Designing an antibody against an archaeal phosphoribosyltransferase domain

A loop phenylalanine marks one side of this site, which also takes in a short strand and a helix. The target is a phosphoribosyltransferase domain-containing protein from unclassified Candidatus Altiarchaeales, and the binder is an antibody Fv. Every structure and outcome here is a prediction, with no measured affinity behind it.

Target: MRKKITAKLKSWTGIREACDKIGGKIINSGYKPDIIIAVARGGLVPAMNLSDILGIKDLVSIQVEHWGKTAEKDAKAKLKYNIDIFLPGRKVLIADDISDTGESFEVACEFIKNLNPGEIKTAAIHYVKTSRFKPDFYAETVDRTDEFIWIVYPWNIIEDTINLIEKLNISYSDTNKIKRELKENYGFIVDEKTLEKITAEMRRRC

Starting design: VH: QVQLQQPGAEVVKPGASVRLSCKASGYTFAKRVMNWVKQRPGQGLEWIGNIHPKYSYINHNEKFKSKATLTADTSSSTAYMQLSSLTSDDSAVYYCARSEPLLLGLDYWGQGTTLTVSS VL: DVQMTQSPASLSVSVGETVTITCRASENVRFSLAWYQQKQGKSPQLLVYAVDSLAAGVPSRFSGSGSGTQYSLKINSLQSEDFGSYYCQHSDGGKFTFGSGTKLEIK

Predicted starting complex, target first:
Amino acid sequence: MRKKITAKLKSWTGIREACDKIGGKIINSGYKPDIIIAVARGGLVPAMNLSDILGIKDLVSIQVEHWGKTAEKDAKAKLKYNIDIFLPGRKVLIADDISDTGESFEVACEFIKNLNPGEIKTAAIHYVKTSRFKPDFYAETVDRTDEFIWIVYPWNIIEDTINLIEKLNISYSDTNKIKRELKENYGFIVDEKTLEKITAEMRRRC
Amino acid sequence: QVQLQQPGAEVVKPGASVRLSCKASGYTFAKRVMNWVKQRPGQGLEWIGNIHPKYSYINHNEKFKSKATLTADTSSSTAYMQLSSLTSDDSAVYYCARSEPLLLGLDYWGQGTTLTVSS
Amino acid sequence: DVQMTQSPASLSVSVGETVTITCRASENVRFSLAWYQQKQGKSPQLLVYAVDSLAAGVPSRFSGSGSGTQYSLKINSLQSEDFGSYYCQHSDGGKFTFGSGTKLEIK
Repeated sequence: MRKKITAKLKSWTGIREACDKIGGKIINSGYKPDIIIAVARGGLVPAMNLSDILGIKDLVSIQVEHWGKTAEKDAKAKLKYNIDIFLPGRKVLIADDISDTGESFEVACEFIKNLNPGEIKTAAIHYVKTSRFKPDFYAETVDRTDEFIWIVYPWNIIEDTINLIEKLNISYSDTNKIKRELKENYGFIVDEKTLEKITAEMRRRC
Repeated sequence: QVQLQQPGAEVVKPGASVRLSCKASGYTFAKRVMNWVKQRPGQGLEWIGNIHPKYSYINHNEKFKSKATLTADTSSSTAYMQLSSLTSDDSAVYYCARSEPLLLGLDYWGQGTTLTVSS
Repeated sequence: DVQMTQSPASLSVSVGETVTITCRASENVRFSLAWYQQKQGKSPQLLVYAVDSLAAGVPSRFSGSGSGTQYSLKINSLQSEDFGSYYCQHSDGGKFTFGSGTKLEIK
């Protein structure tokens, strides 16, 4: 039996509050980073928030590219672009939105470690309990023991909602039906104005 | 087209010092770490150390820390390695090789300088 | 520091055979594992990076694999140009470590 999917929409206000919590944990730990490295794209949001909260103006991004592999092989991740920055002696904070499998953090840490930083710490909004990489700082854990919890961030709302609608395999002619089916099948509550925007985008792609 | 040019051979006396050169072209020399690798006849590869030319940041293999001095001249796009207090154990081929951070590896190599320490 | 031990140290094989070369690390190395080919009298050349990714221009008969502390380079249907020495390499903290080497000779 496949596990039930529960989709949880995060608000922009909720994201800022989560980042305030992470910032507090960093301050209380005594860790004083002097540069933030965002793992694009999702890491840009917590990185920008932590830059404000911690007063750290030095912020750069890296991008980890994921290779799709067959079920017979592990997925691989690689850094997409070089950065030209001096890290020796610096205290680095690497930020991403979620530690799901942990592979993005593992690749990012290995790459940055080879640039000889003085110290590396990691932060994420969400830490999935089965992830092979536990961030040093996080706001919330995700437990997928009983159901598959799908976190829908505000910066992914269009793509994630399209994917959820497509899994329903229903007619797209009735926005009210789609709204009801998203709630009933996934516990996913999205307002009608947002859903109209998303269904318009689905039609544009056809 | 990245090229790393090294002199083919150097012959020196025991106890002397020598400065080996590696002239780079085809990329921005100042922005890439340059590595030095030793290979004795019939032996494997041994990493000596590297230098970031822009920042003069140096890593050494501890075995070579007192033997090798790494420098770089960004105006001539040339990396240098000075080997001191030469002995017959220093007779080897010495390669320069450029780091590629995305690959965590050495993507371009010089042809090597054969150093002979001869009495 | 991570130590890299290759096996076999040498191997005599014929053209057309399939060869597997092994590299064992003293610690878990994850993604920073590369392979180099050195033909007789030439400088080394990057062959595989990130465990299993082929460097530009490298034929598909070469493949890398492995995880944890155990890594392999496989050469399918050996060609006469494949004879030479092979080295694995790890990078940590901006420092490089080469494996002990494997010499591949014509039988």

Numbering is sequential along each chain. Binder residues are marked heavy or light; the rest belong to the target. Each step mutates the baseline, the best design so far, and is compared with it.

Problem 1. Does changing heavy leucine 102 to phenylalanine and light valine 29 to isoleucine improve binding?

Solution. No, predicted binding worsens. In CDR-H3, heavy Leu102 lies along Leu79, Lys80, Tyr81 and Asn82, with a backbone hydrogen bond to Asn82. Light Val29 has no steady contact. The variant cannot be placed reliably; a rigid ring may fit poorly here.

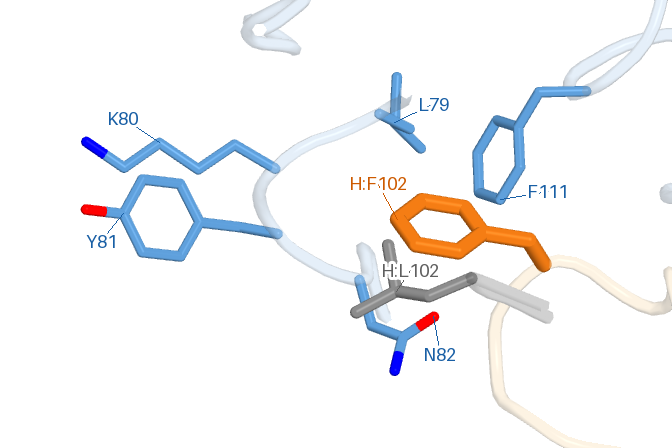
Heavy leucine 102 to phenylalanine near Leu79 and Asn82, with the old side chain gray, the new orange and the target blue. Here and below, any dashes link polar atoms that lie close in one sampled model; the text goes by what most predictions agree on, which may be fewer bonds.

Problem 2. Rate light aspartate 52 to glutamate with light glycine 93 to aspartate.

Solution. Most likely harmful to predicted binding. Light Asp52 only grazes Lys76, while light Gly93, in CDR-L3, makes a backbone hydrogen bond to Asn116. No dependable pose remains to explain the loss.

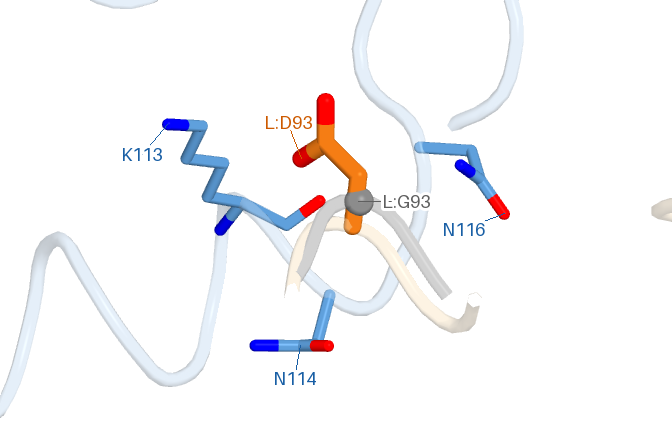
Light glycine 93 to aspartate near Lys113, Asn114 and Asn116.

Problem 3. After heavy leucine 102 to asparagine and light aspartate 92 to tyrosine, does binding go down?

Solution. Yes, it is predicted to fall. The pair replaces a hydrophobic contact near Leu79 with a polar amide and removes the charge behind light Asp92's salt bridge to Lys113. With the pose uncertain, either could be responsible.

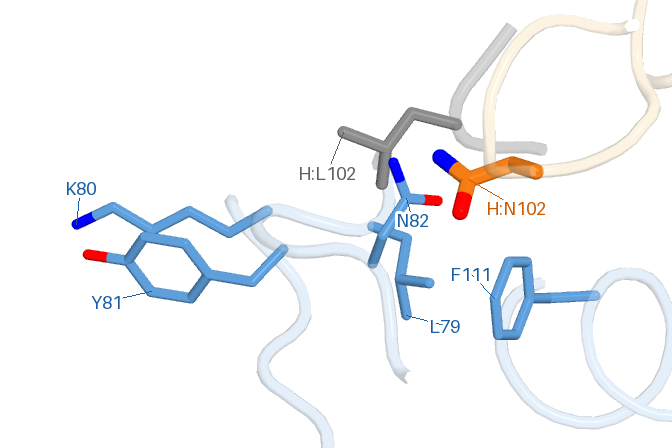
Heavy leucine 102 to asparagine near Leu79, Tyr81 and Asn82.

Problem 4. Do light serine 91 to tyrosine and light glycine 94 to histidine strengthen binding?

Solution. No, modelled binding weakens. Both original residues hydrogen-bond to Asn114, the glycine through a backbone contact. The variant finds no convincing pose, perhaps because two rings crowd this close approach.

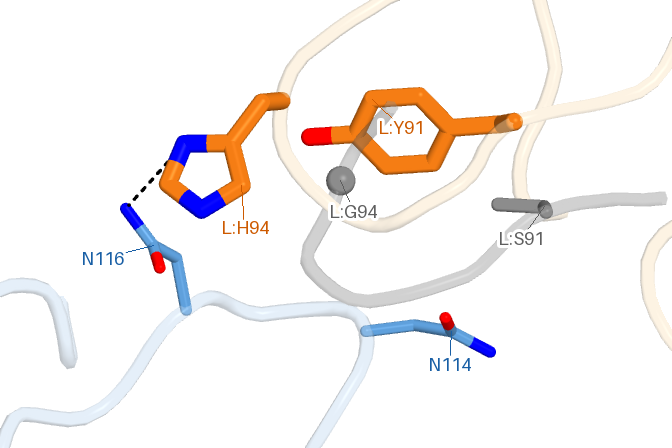
Light serine 91 to tyrosine and glycine 94 to histidine near Asn114 and Asn116.

Problem 5. Rate heavy leucine 102 to valine with light serine 32 to asparagine.

Solution. Probably harmful to computed binding. Valine shortens the side chain lying along Leu79 to Asn82, and asparagine enlarges a CDR-L1 residue with a backbone hydrogen bond to Glu110. The new arrangement is too uncertain to separate their effects.

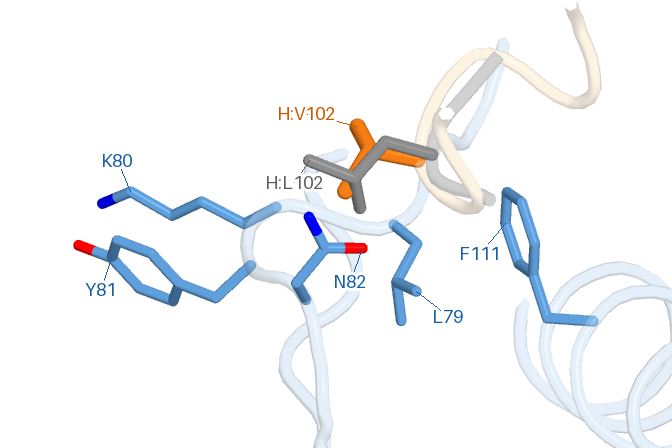
Heavy leucine 102 to valine near Leu79, Tyr81 and Asn82.

Problem 6. With heavy leucine 102 to threonine and light glycine 93 to arginine, does binding drop?

Solution. No, predicted binding rises, and this becomes the baseline. Heavy Thr102 keeps contact with Tyr81 and Asn82. Light Arg93 retains the backbone bond to Asn116, adds one to Asn114 and rests against Lys113, plausibly through its long hydrocarbon stem. Heavy Tyr57 gains Phe86, while heavy Lys31 loses its salt bridge to Asp84. Neither mutation can be credited alone.

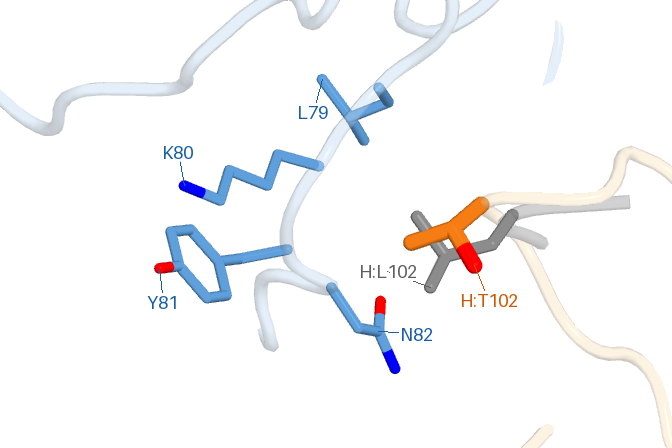
Heavy leucine 102 to threonine near Tyr81 and Asn82.

Problem 7. Does heavy tyrosine 55 to histidine with light arginine 93 to proline help binding?

Solution. No, predicted binding is far worse, with no trustworthy pose. Histidine offers Phe86 a smaller, more polar ring in CDR-H2. Proline lacks a backbone NH and restricts the loop, which may disturb the bonds to Asn114 and Asn116.

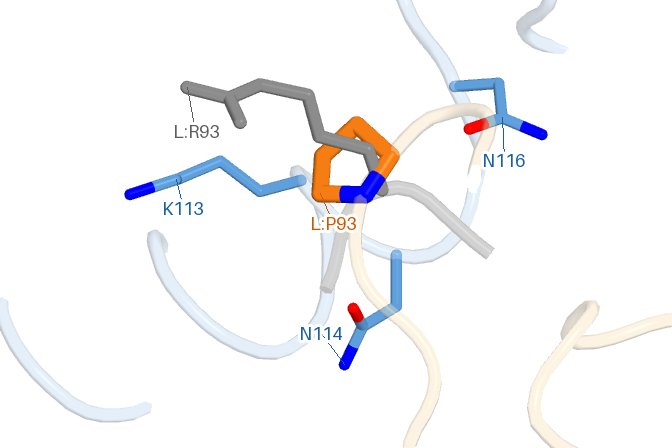
Light arginine 93 to proline near Lys113, Asn114 and Asn116.

Problem 8. Rate heavy tyrosine 55 to methionine with light glycine 94 to histidine.

Solution. Very harmful to modelled binding, most likely. Methionine removes the aromatic partner of Phe86, and histidine adds bulk where the backbone bonds to Asn114. The pose is unresolved, and both mutations remain suspects.

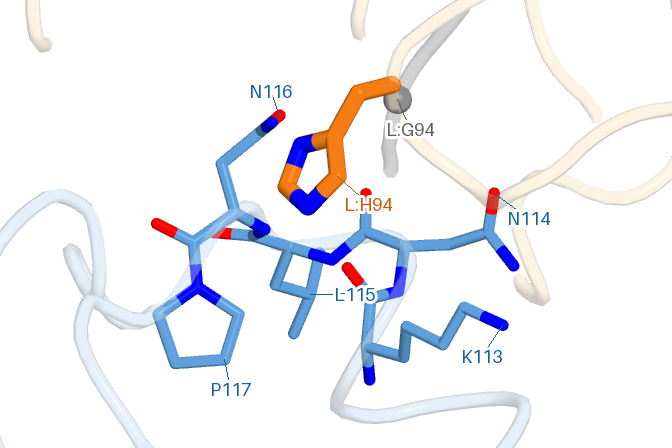
Light glycine 94 to histidine near Asn114 and Asn116.

Problem 9. After light serine 91 to tryptophan and light arginine 93 to glutamate, does binding decline?

Solution. Yes, sharply, in the prediction. Tryptophan replaces a small hydrogen-bond partner of Asn114 and may not fit. Glutamate might be expected to attract Lys113, but no reliable pose supports that.

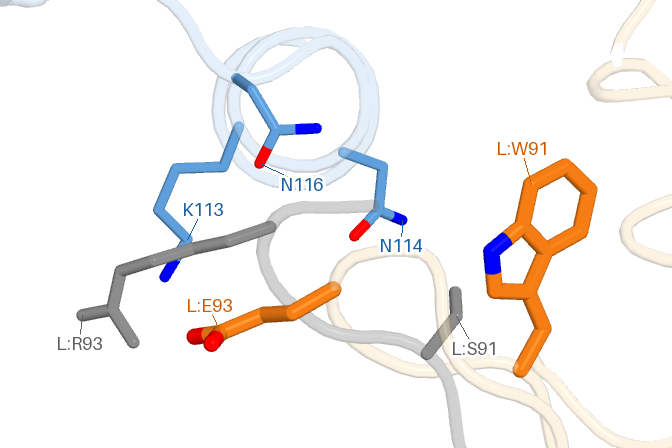
Light serine 91 to tryptophan and arginine 93 to glutamate near Lys113 and Asn114.

Problem 10. Do heavy lysine 31 to leucine and light tyrosine 49 to glutamine tighten binding?

Solution. No, computed binding is much weaker, and the placement is uncertain. Leucine removes a positive charge beside Asp84 in CDR-H1. Glutamine may be too short to preserve the hydrogen bond from framework residue light Tyr49 to Lys78.

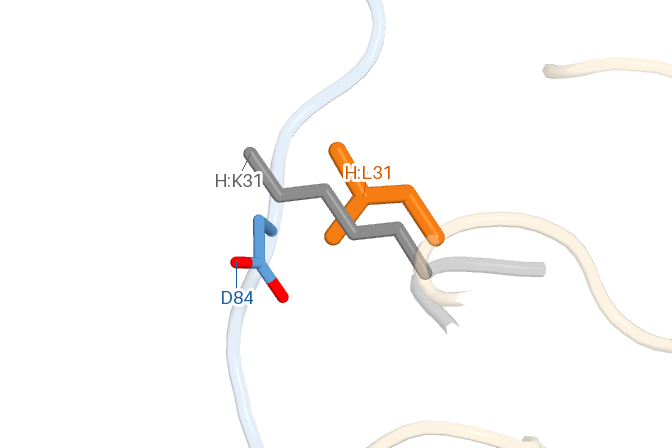
Heavy lysine 31 to leucine near Asp84.

Problem 11. Rate light alanine 50 to leucine with light serine 53 to alanine.

Solution. Likely beneficial to predicted binding, so the baseline takes both. In CDR-L2, light Ala50 has no steady contact and light Ser53 only brushes Lys78. Now light Leu50 lies against Lys78 and light Ala53 meets Trp67. Nonpolar groups plausibly suit the lysine's stem and the tryptophan's ring.

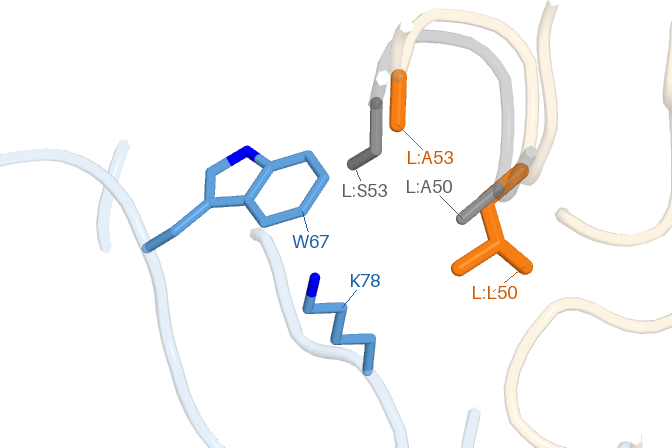
Light alanine 50 to leucine and serine 53 to alanine near Trp67 and Lys78.

Problem 12. With heavy proline 101 to valine and light phenylalanine 31 to isoleucine, does binding fall?

Solution. Yes, modelled binding falls steeply. Heavy Pro101 touches Asn82, and light Phe31 covers Glu106 and Val107 on the helix. Both replacements stay hydrophobic, yet no credible pose emerges, so the contacts leave this unexplained.

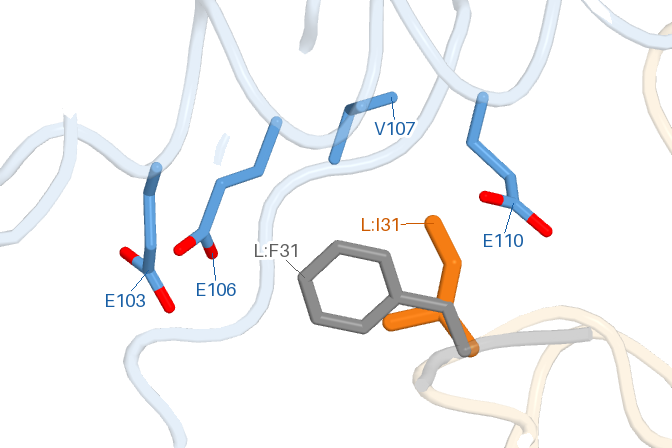
Light phenylalanine 31 to isoleucine near Glu106, Val107 and Glu110.

Problem 13. Does light leucine 50 to alanine with light arginine 93 to leucine improve binding?

Solution. No, predicted binding worsens. Light Ala50 loses Lys78, whereas light Leu93 keeps the arginine's contacts with Lys113, Asn114 and Asn116. This points toward the shortened side chain at light 50, although the lost charge could also matter.

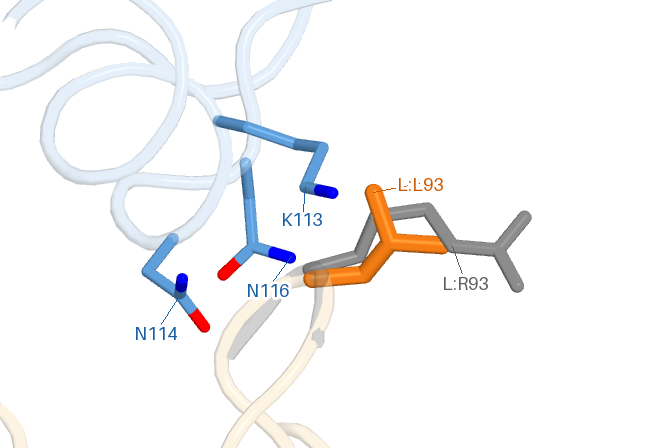
Light arginine 93 to leucine near Lys113, Asn114 and Asn116.

Problem 14. Rate heavy proline 101 to valine with light serine 91 to alanine.

Solution. Probably beneficial to computed binding, and both enter the baseline. Heavy Val101 keeps Asn82 and reaches hydrophobic Leu115. Light Ala91 gives up the hydrogen bond to Asn114, only skimming it and Glu110, and light Phe31 loses Glu106. The same valine appears in step 12, so its partner mutation evidently matters.

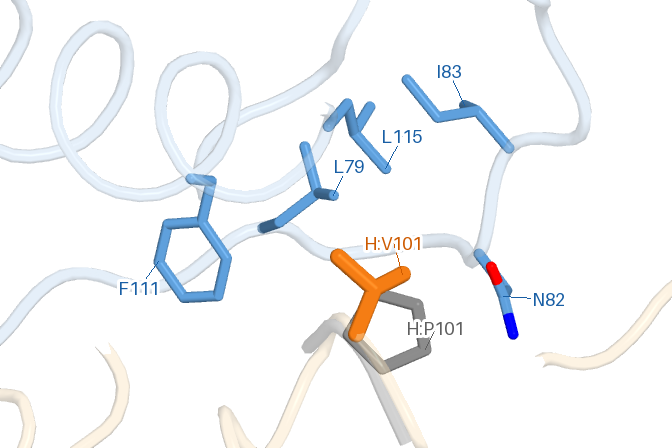
Heavy proline 101 to valine near Asn82, Phe111 and Leu115.

Problem 15. After heavy glutamate 100 to aspartate and light phenylalanine 31 to isoleucine, does binding go down?

Solution. No, it is predicted to go up, making this the baseline. The shorter heavy Asp100 still hydrogen-bonds to Asn82, and heavy Val101 gains a backbone bond there, which may offset the losses. Light Ile31 keeps Val107 and Glu110 but not Phe111, and light Arg30 loses its salt bridge to Glu106. Both mutations from step 12 are now present, with different companions.

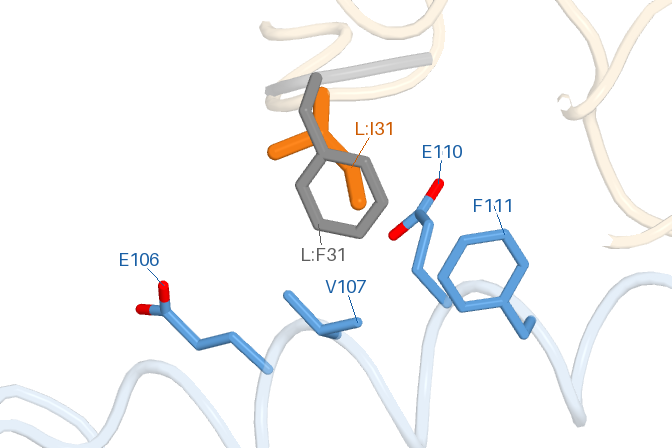
Light phenylalanine 31 to isoleucine near Val107, Glu110 and Phe111.

Problem 16. Do heavy threonine 102 to phenylalanine and light arginine 93 to glycine strengthen binding?

Solution. No, predicted binding is far weaker. Heavy Phe102 trades Tyr81 for Lys80, and light Gly93 keeps its backbone bonds but loses Lys113. Heavy Val101 loses its bond to Asn82, heavy Lys54 its salt bridge to Asp84, and heavy Tyr57 its contact with Phe86. These scattered losses suggest that the heavy chain shifts.

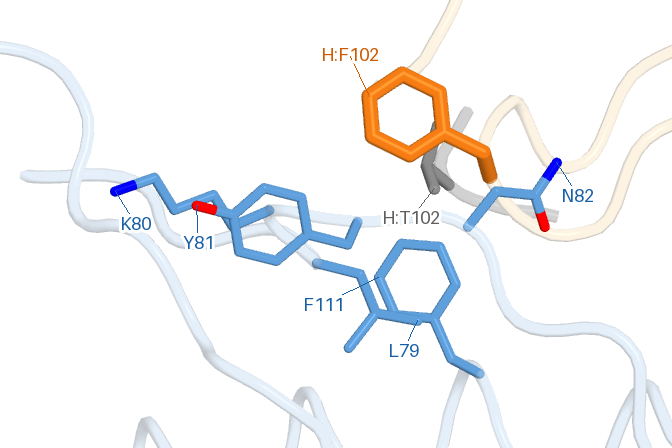
Heavy threonine 102 to phenylalanine near Leu79, Lys80 and Asn82.

The best design comes from step 15 and carries the mutations of steps 6, 11, 14 and 15. It is predicted to bind far better than the start, with moderate confidence in its interface.

Final design: VH: QVQLQQPGAEVVKPGASVRLSCKASGYTFAKRVMNWVKQRPGQGLEWIGNIHPKYSYINHNEKFKSKATLTADTSSSTAYMQLSSLTSDDSAVYYCARSDVTLLGLDYWGQGTTLTVSS VL: DVQMTQSPASLSVSVGETVTITCRASENVRISLAWYQQKQGKSPQLLVYLVDALAAGVPSRFSGSGSGTQYSLKINSLQSEDFGSYYCQHADRGKFTFGSGTKLEIK

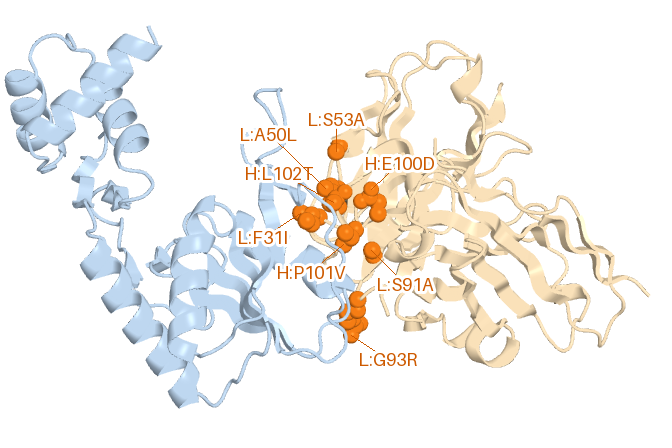
The final complex, with the target pale blue, the binder pale orange and the mutated side chains as orange spheres.

The predictions favor compact CDR-H3 residues around Asn82: a hydrogen-bonding aspartate at heavy 100, valine at heavy 101 reaching Leu115, and threonine at heavy 102. They favor tyrosines at heavy 55 and 57 against Phe86, and lysines near Asp84. In the light chain, they favor nonpolar residues at 31, 50 and 53, facing Val107, Lys78 and Trp67 respectively, with tyrosine 49 bonding to Lys78. Around Lys113, Asn114 and Asn116, they favor aspartate at light 92, arginine at light 93 and small residues at light 91 and 94, preserving the backbone bonds.

The predictions disfavor designs with rings at heavy 102, light 91 or light 94, or with proline or an acid at light 93. Because every mutation comes paired, these preferences hold most firmly as combinations.